# Minibinder variants against a DUF1828 domain-containing protein

Target, a DUF1828 domain-containing protein: MASNLCMVGNIEHLLVSYHKWLEEKTTWKQLKDWVEITTPYLDCHNDYIQIYLKQQGDSYILTDDSWTIDDLSQFSSLPDSAKWQRFLETTLNGFGVYKNNNAIYVETNQQNFALAKHNLIQAILAVNNFLITND

Starting binder: VDRINDPAVIERRKIRPGLYPLLYALIYASVARIRAAGGSEADARRVTQGYRNIFRDILRELDR

All structures and outcomes here are computed predictions rather than measurements, so real binding may differ.

## 1. P21K

Replacing the binder's Pro21 with lysine is predicted to boost binding. The proline, in helix 1, has no consistent target contact, whereas lysine rests against the target's Phe75. Its long hydrocarbon stem can cover an aromatic ring, and removing proline may also steady the helix. This variant becomes the incumbent, the best design so far and the basis for the next replacement.

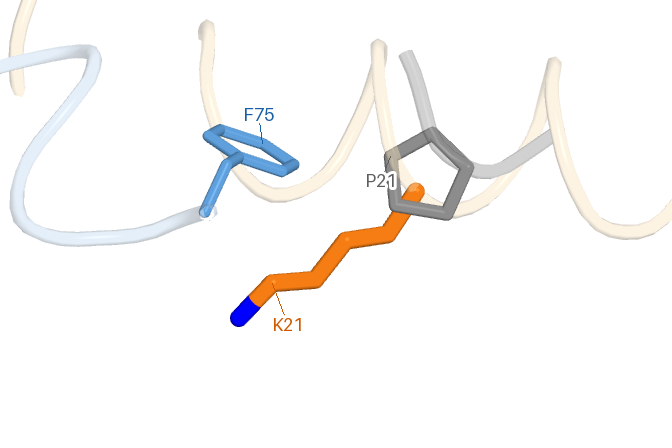
P21K, with the old side chain in gray, the new one in orange and the target's Phe75 in blue. In every panel, a dashed line is a polar contact in that particular model; the text counts only contacts that most of the models share.

## 2. R16N

With R16N in helix 1, predicted affinity is much lower, and the incumbent stays. Arg16 forms a salt bridge with the target's Asp47 and leans on its Trp67. Short, neutral asparagine probably cannot fill that role, though the variant's placement is too uncertain to assign new contacts.

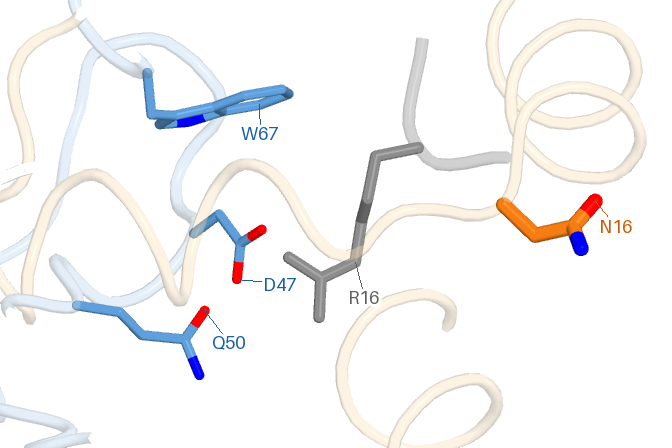
R16N laid onto the earlier design's pose, near target residues Asp47, Gln50 and Trp67.

## 3. V1L+N53D

V1L+N53D leaves predicted binding about the same. In the binder's N-terminal loop, leucine touches the target's Thr63 and Tyr105 as valine does, and its backbone adds a hydrogen bond to target Asn100. Position 53, in helix 2, only grazes target Asn46 with either side chain. The replacements could be individually neutral or cancel out, and neither is kept.

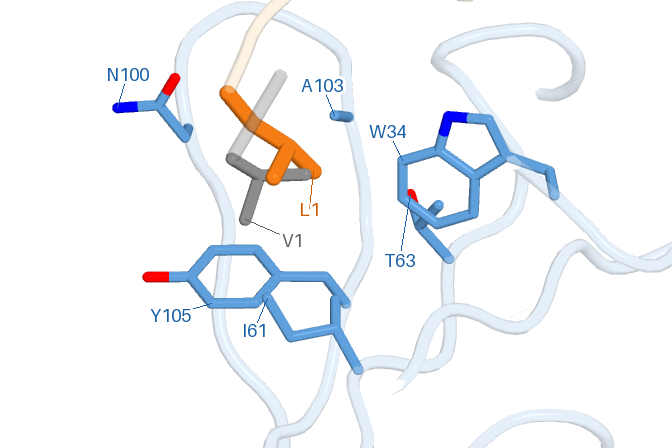
V1L beside target residues including Thr63, Asn100 and Tyr105.

## 4. D2E

Predicted affinity is essentially unchanged by D2E, so the incumbent keeps Asp2. This loop aspartate forms a salt bridge with the target's Lys54, while glutamate merely brushes target Trp34, Lys54 and Asp65. That suggests the salt bridge contributes little.

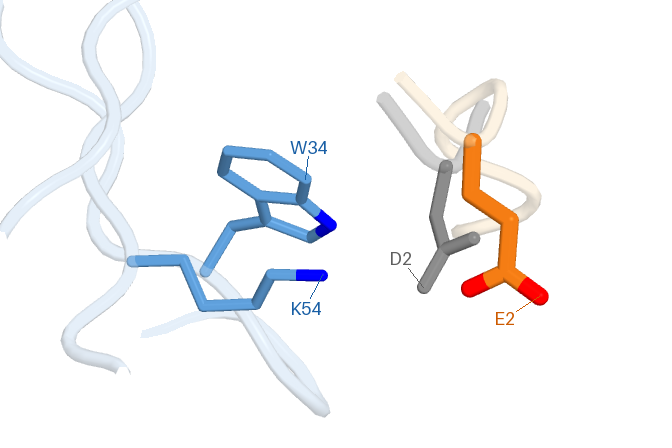
D2E near the target's Trp34 and Lys54.

## 5. L59Y

L59Y, in helix 2, makes predicted binding stronger and joins the incumbent. Leucine hardly reaches the target's Asp47. Tyrosine lies against target Asn46 and Asp47 and hydrogen-bonds to the backbone of His45 beside them. A ring tipped with a hydroxyl seems well suited to this polar loop.

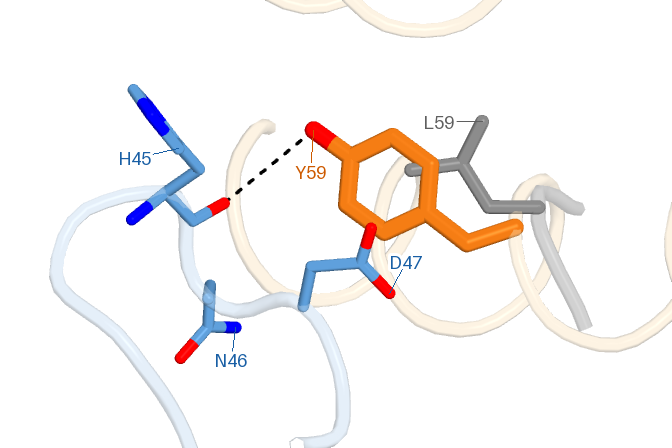
L59Y beside the target's His45, Asn46 and Asp47.

## 6. Y59R

Y59R is predicted to diminish binding, so Tyr59 stays. Arginine gains a salt bridge with the target's Asp47 but gives up tyrosine's contacts with target His45 and Asn46. Meanwhile, the binder's Arg16 loses its own bridge to Asp47, so the new charge may simply displace an existing partner.

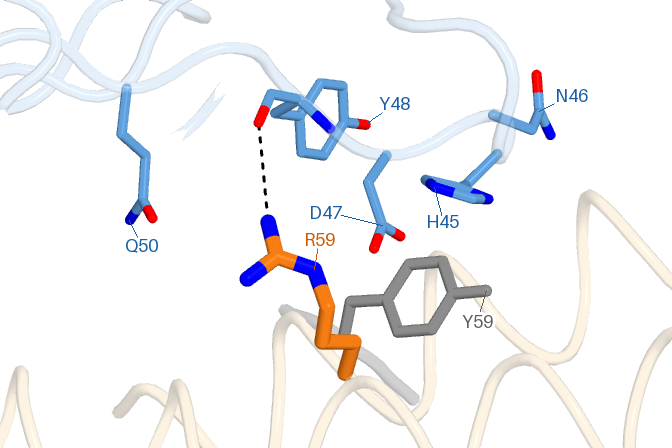
Y59R with the target's His45, Asn46, Asp47, Tyr48 and Gln50.

## 7. R16K

Predicted affinity is higher with R16K, which is carried forward. Lysine preserves the salt bridge to the target's Asp47, though here it lacks arginine's contact with target Trp67. Elsewhere, binder Val9 meets target Leu31, binder Arg13 hydrogen-bonds to target Tyr52, and the backbone of binder Asp63 bonds to target Lys29. The slimmer cation may let the surrounding interface settle more closely.

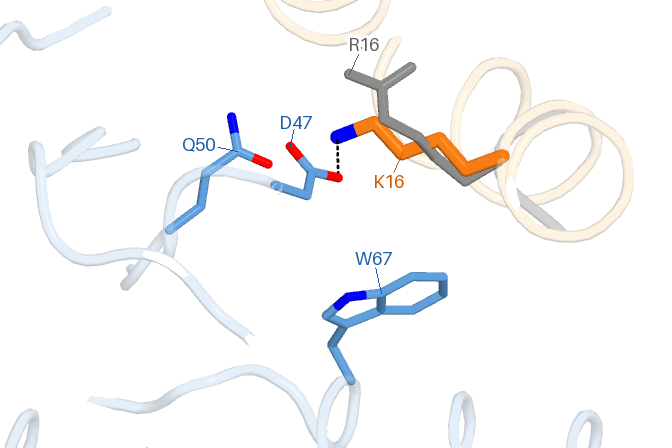
R16K near the target's Asp47, Gln50 and Trp67.

## 8. Y59H

Y59H gives weaker predicted binding, and the incumbent stands. Histidine still touches the target's Asp47, but loses the contact with target Asn46 and the hydrogen bond to the His45 backbone. An aromatic ring alone appears insufficient without tyrosine's reach and hydroxyl.

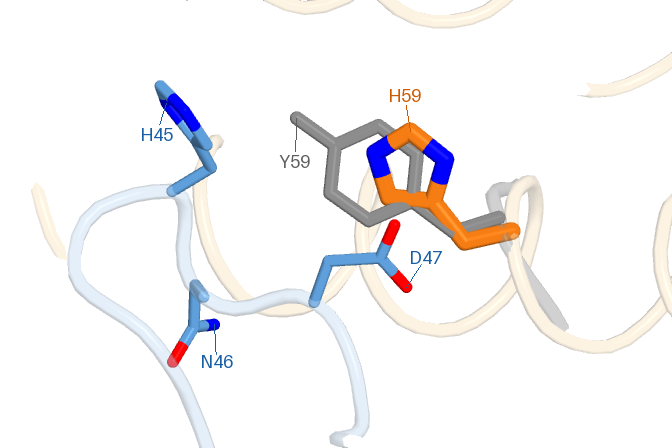
Y59H alongside target residues His45, Asn46 and Asp47.

## 9. I4D

The loop replacement I4D is predicted to diminish binding sharply and is dropped. Ile4 nestles among the target's Trp34, Tyr52 and Asp65, with a backbone hydrogen bond to the last. The variant cannot be placed reliably. A likely cause is that aspartate removes hydrophobic cover from the aromatic rings while bringing a negative charge near Asp65.

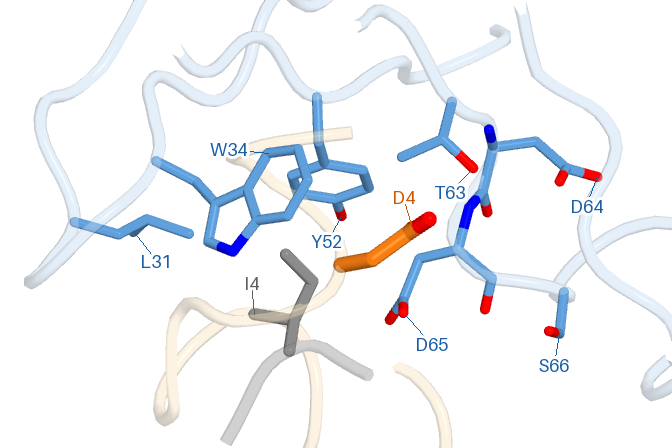
I4D laid onto the earlier design's pose, among target residues including Trp34, Tyr52 and Asp65.

## 10. G50A

G50A makes no appreciable difference to predicted affinity, and Gly50 remains. Neither residue has a steady contact with the target from this helix 2 position. Alanine generally favors helices more than glycine does, but no benefit shows here.

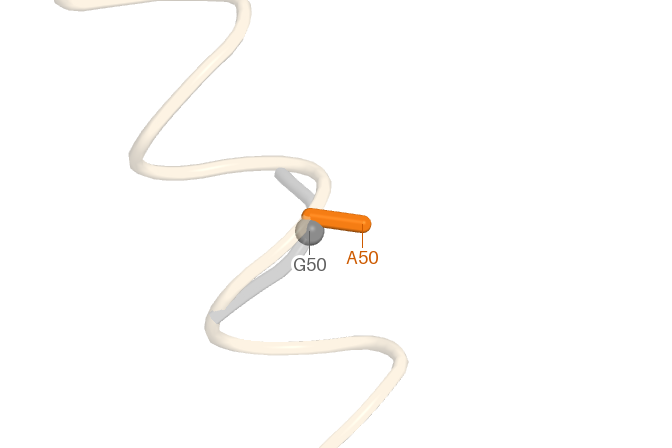
G50A, with no target residue close enough to be drawn.

## 11. Y20I+R52Q

Predicted binding is far weaker for Y20I+R52Q, so neither replacement is kept. Tyr20, in helix 1, sits against the target's His45, Asp47, Trp67 and Asp71 and hydrogen-bonds to Asp47. Isoleucine touches only target His45 and Phe75.

In helix 2, Arg52 hydrogen-bonds to the backbone of target Cys44 and, through its own backbone, to target Asn46. Glutamine rests against His45 and Asn46 of that loop without either bond. Both positions lose polar contacts, so this variant cannot apportion the blame.

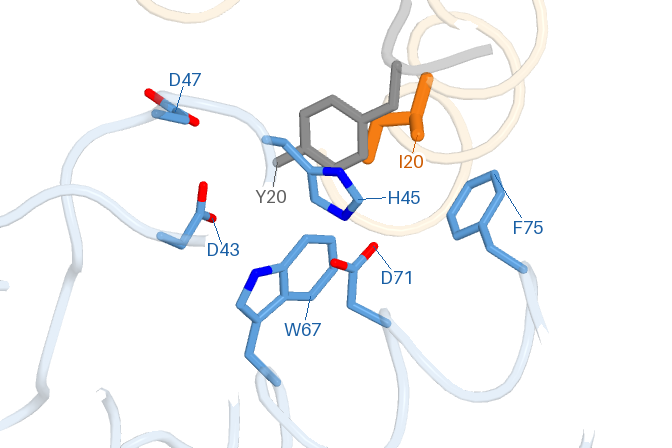
Y20I among target residues including His45, Asp47, Trp67 and Phe75.

## 12. R56M

With R56M in helix 2, predicted affinity is lower, and Arg56 is retained. Methionine keeps arginine's contacts with the target's Leu42 and Tyr48 and even adds Asn46, so the contacts do not explain the result. Losing a positive charge near an acidic target loop is one possibility.

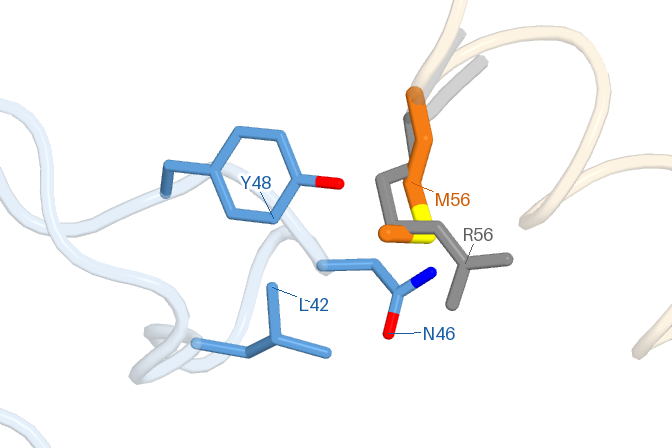
R56M beside the target's Leu42, Asn46 and Tyr48.

## 13. Y20P

Y20P makes predicted binding much weaker, leaving the incumbent in place. No dependable bound arrangement emerges. Proline offers neither tyrosine's broad ring nor its hydrogen bond to the target's Asp47, and it may also distort helix 1.

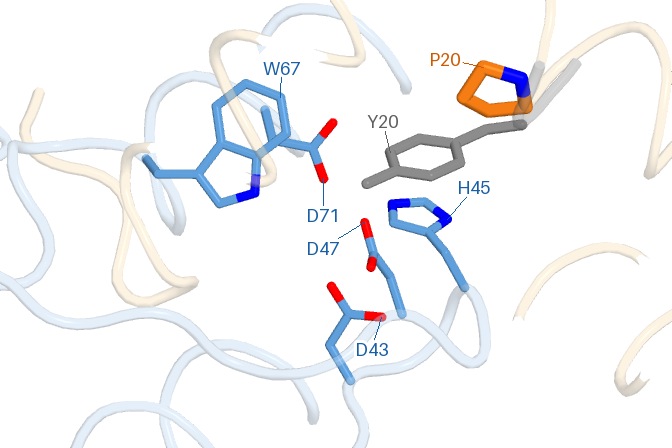
Y20P laid onto the earlier design's pose, near target residues including His45, Asp47 and Trp67.

## 14. L23F

L23F, in helix 1, is predicted to diminish binding and is not adopted. Leucine skims the target's His45, whereas phenylalanine presses on target Asn46. Although hydrogen bonds appear elsewhere, binder Pro17 loses contact with target Trp67, and binder Arg52 loses its bond to the target's Cys44 backbone. The rigid ring may be nudging its neighbors out of position.

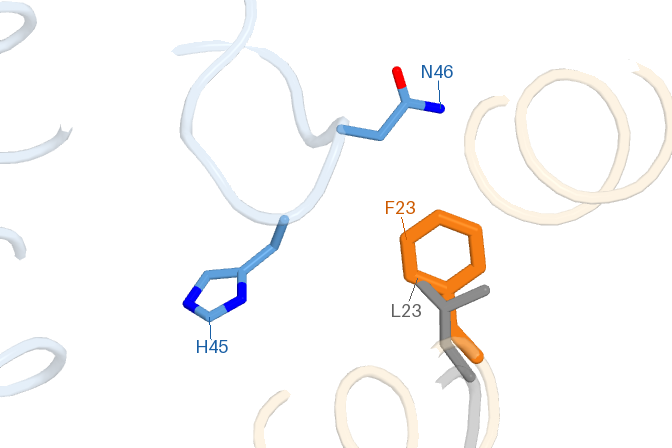
L23F next to the target's His45 and Asn46.

## 15. Y20N

Predicted affinity is far lower with Y20N, so Tyr20 stays. Asparagine hydrogen-bonds to the target's His45 and Asp71 but lacks tyrosine's contacts with target Asp47 and Trp67. The binder's Tyr59 also loses its bond to the His45 backbone. New hydrogen bonds apparently cannot substitute for a large ring spanning this site.

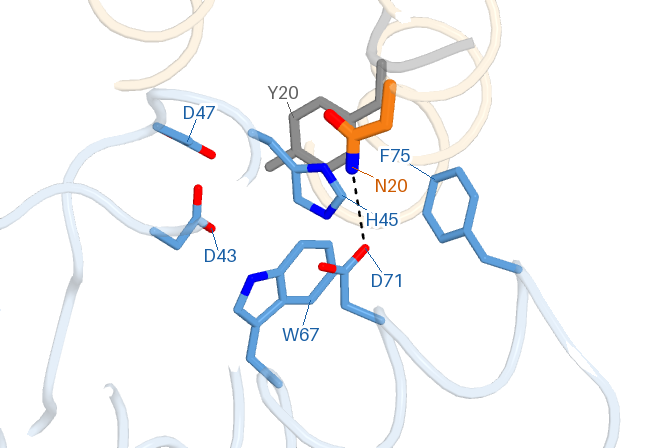
Y20N among target residues including His45, Asp47, Trp67 and Asp71.

## 16. V1L+L23M

V1L+L23M is predicted to boost binding, and the pair enters the incumbent. Met23 settles against the target's His45, which leucine only skims, perhaps because a flexible chain fits where phenylalanine's ring does not. Leu1 keeps valine's backbone hydrogen bond to target Asn100 and its contact with target Tyr105, but loses that with Thr63. The neutral result for V1L+N53D hints that Met23 matters more, though neither replacement is tested alone.

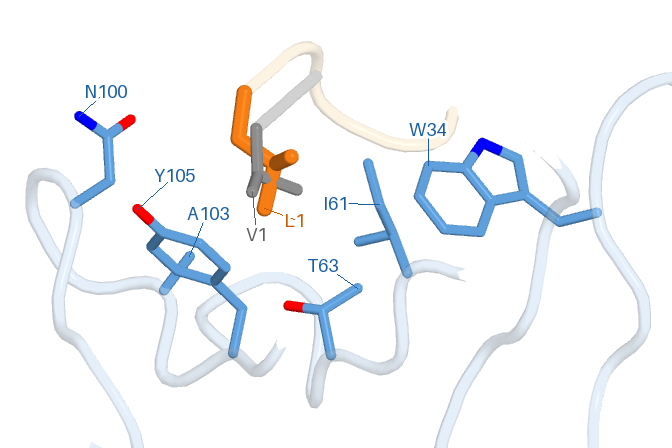
V1L near target residues including Thr63, Asn100 and Tyr105.

## The overall best design

Variant 16 is the best design, carrying V1L+R16K+P21K+L23M+L59Y, and its predicted binding is far stronger than that of the starting binder.

Final sequence: LDRINDPAVIERRKIKPGLYKLMYALIYASVARIRAAGGSEADARRVTQGYRNIFRDIYRELDR

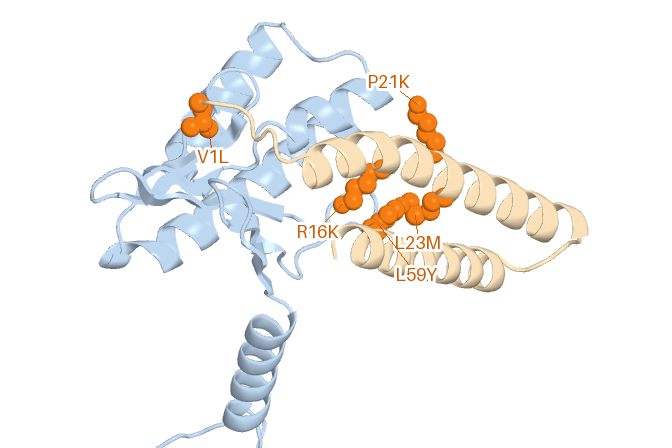
The final complex, with the target in pale blue, the binder in pale orange and side chains that differ from the start as orange spheres.

## What this target wants from a binder

The predictions favor an interface built around binder positions 4, 16 and 20. Position 4 suits a hydrophobic side chain such as isoleucine, set against the target's Trp34 and Tyr52. Position 16 needs a positive charge that reaches target Asp47, with lysine preferred over arginine. Position 20 favors tyrosine, which spans target His45, Asp47 and Trp67 and hydrogen-bonds to Asp47.

Around these anchors, the predictions favor Lys21 against target Phe75, Arg56 against target Leu42 and Tyr48, and Tyr59 along target Asn46 and Asp47. Tyr59's hydrogen bond to the target's His45 backbone is not evident in the final complex, so its shape may matter as much as its hydroxyl. Met23 against target His45 is favored in combination with Leu1.

The largest predicted penalties come with aspartate at binder position 4, asparagine at 16, and proline or asparagine at 20, as well as Y20I+R52Q. Phenylalanine at 23, methionine at 56, and arginine or histidine at 59 are also best avoided. Several of these make new contacts, so weigh any gain against what the rest of the interface gives up.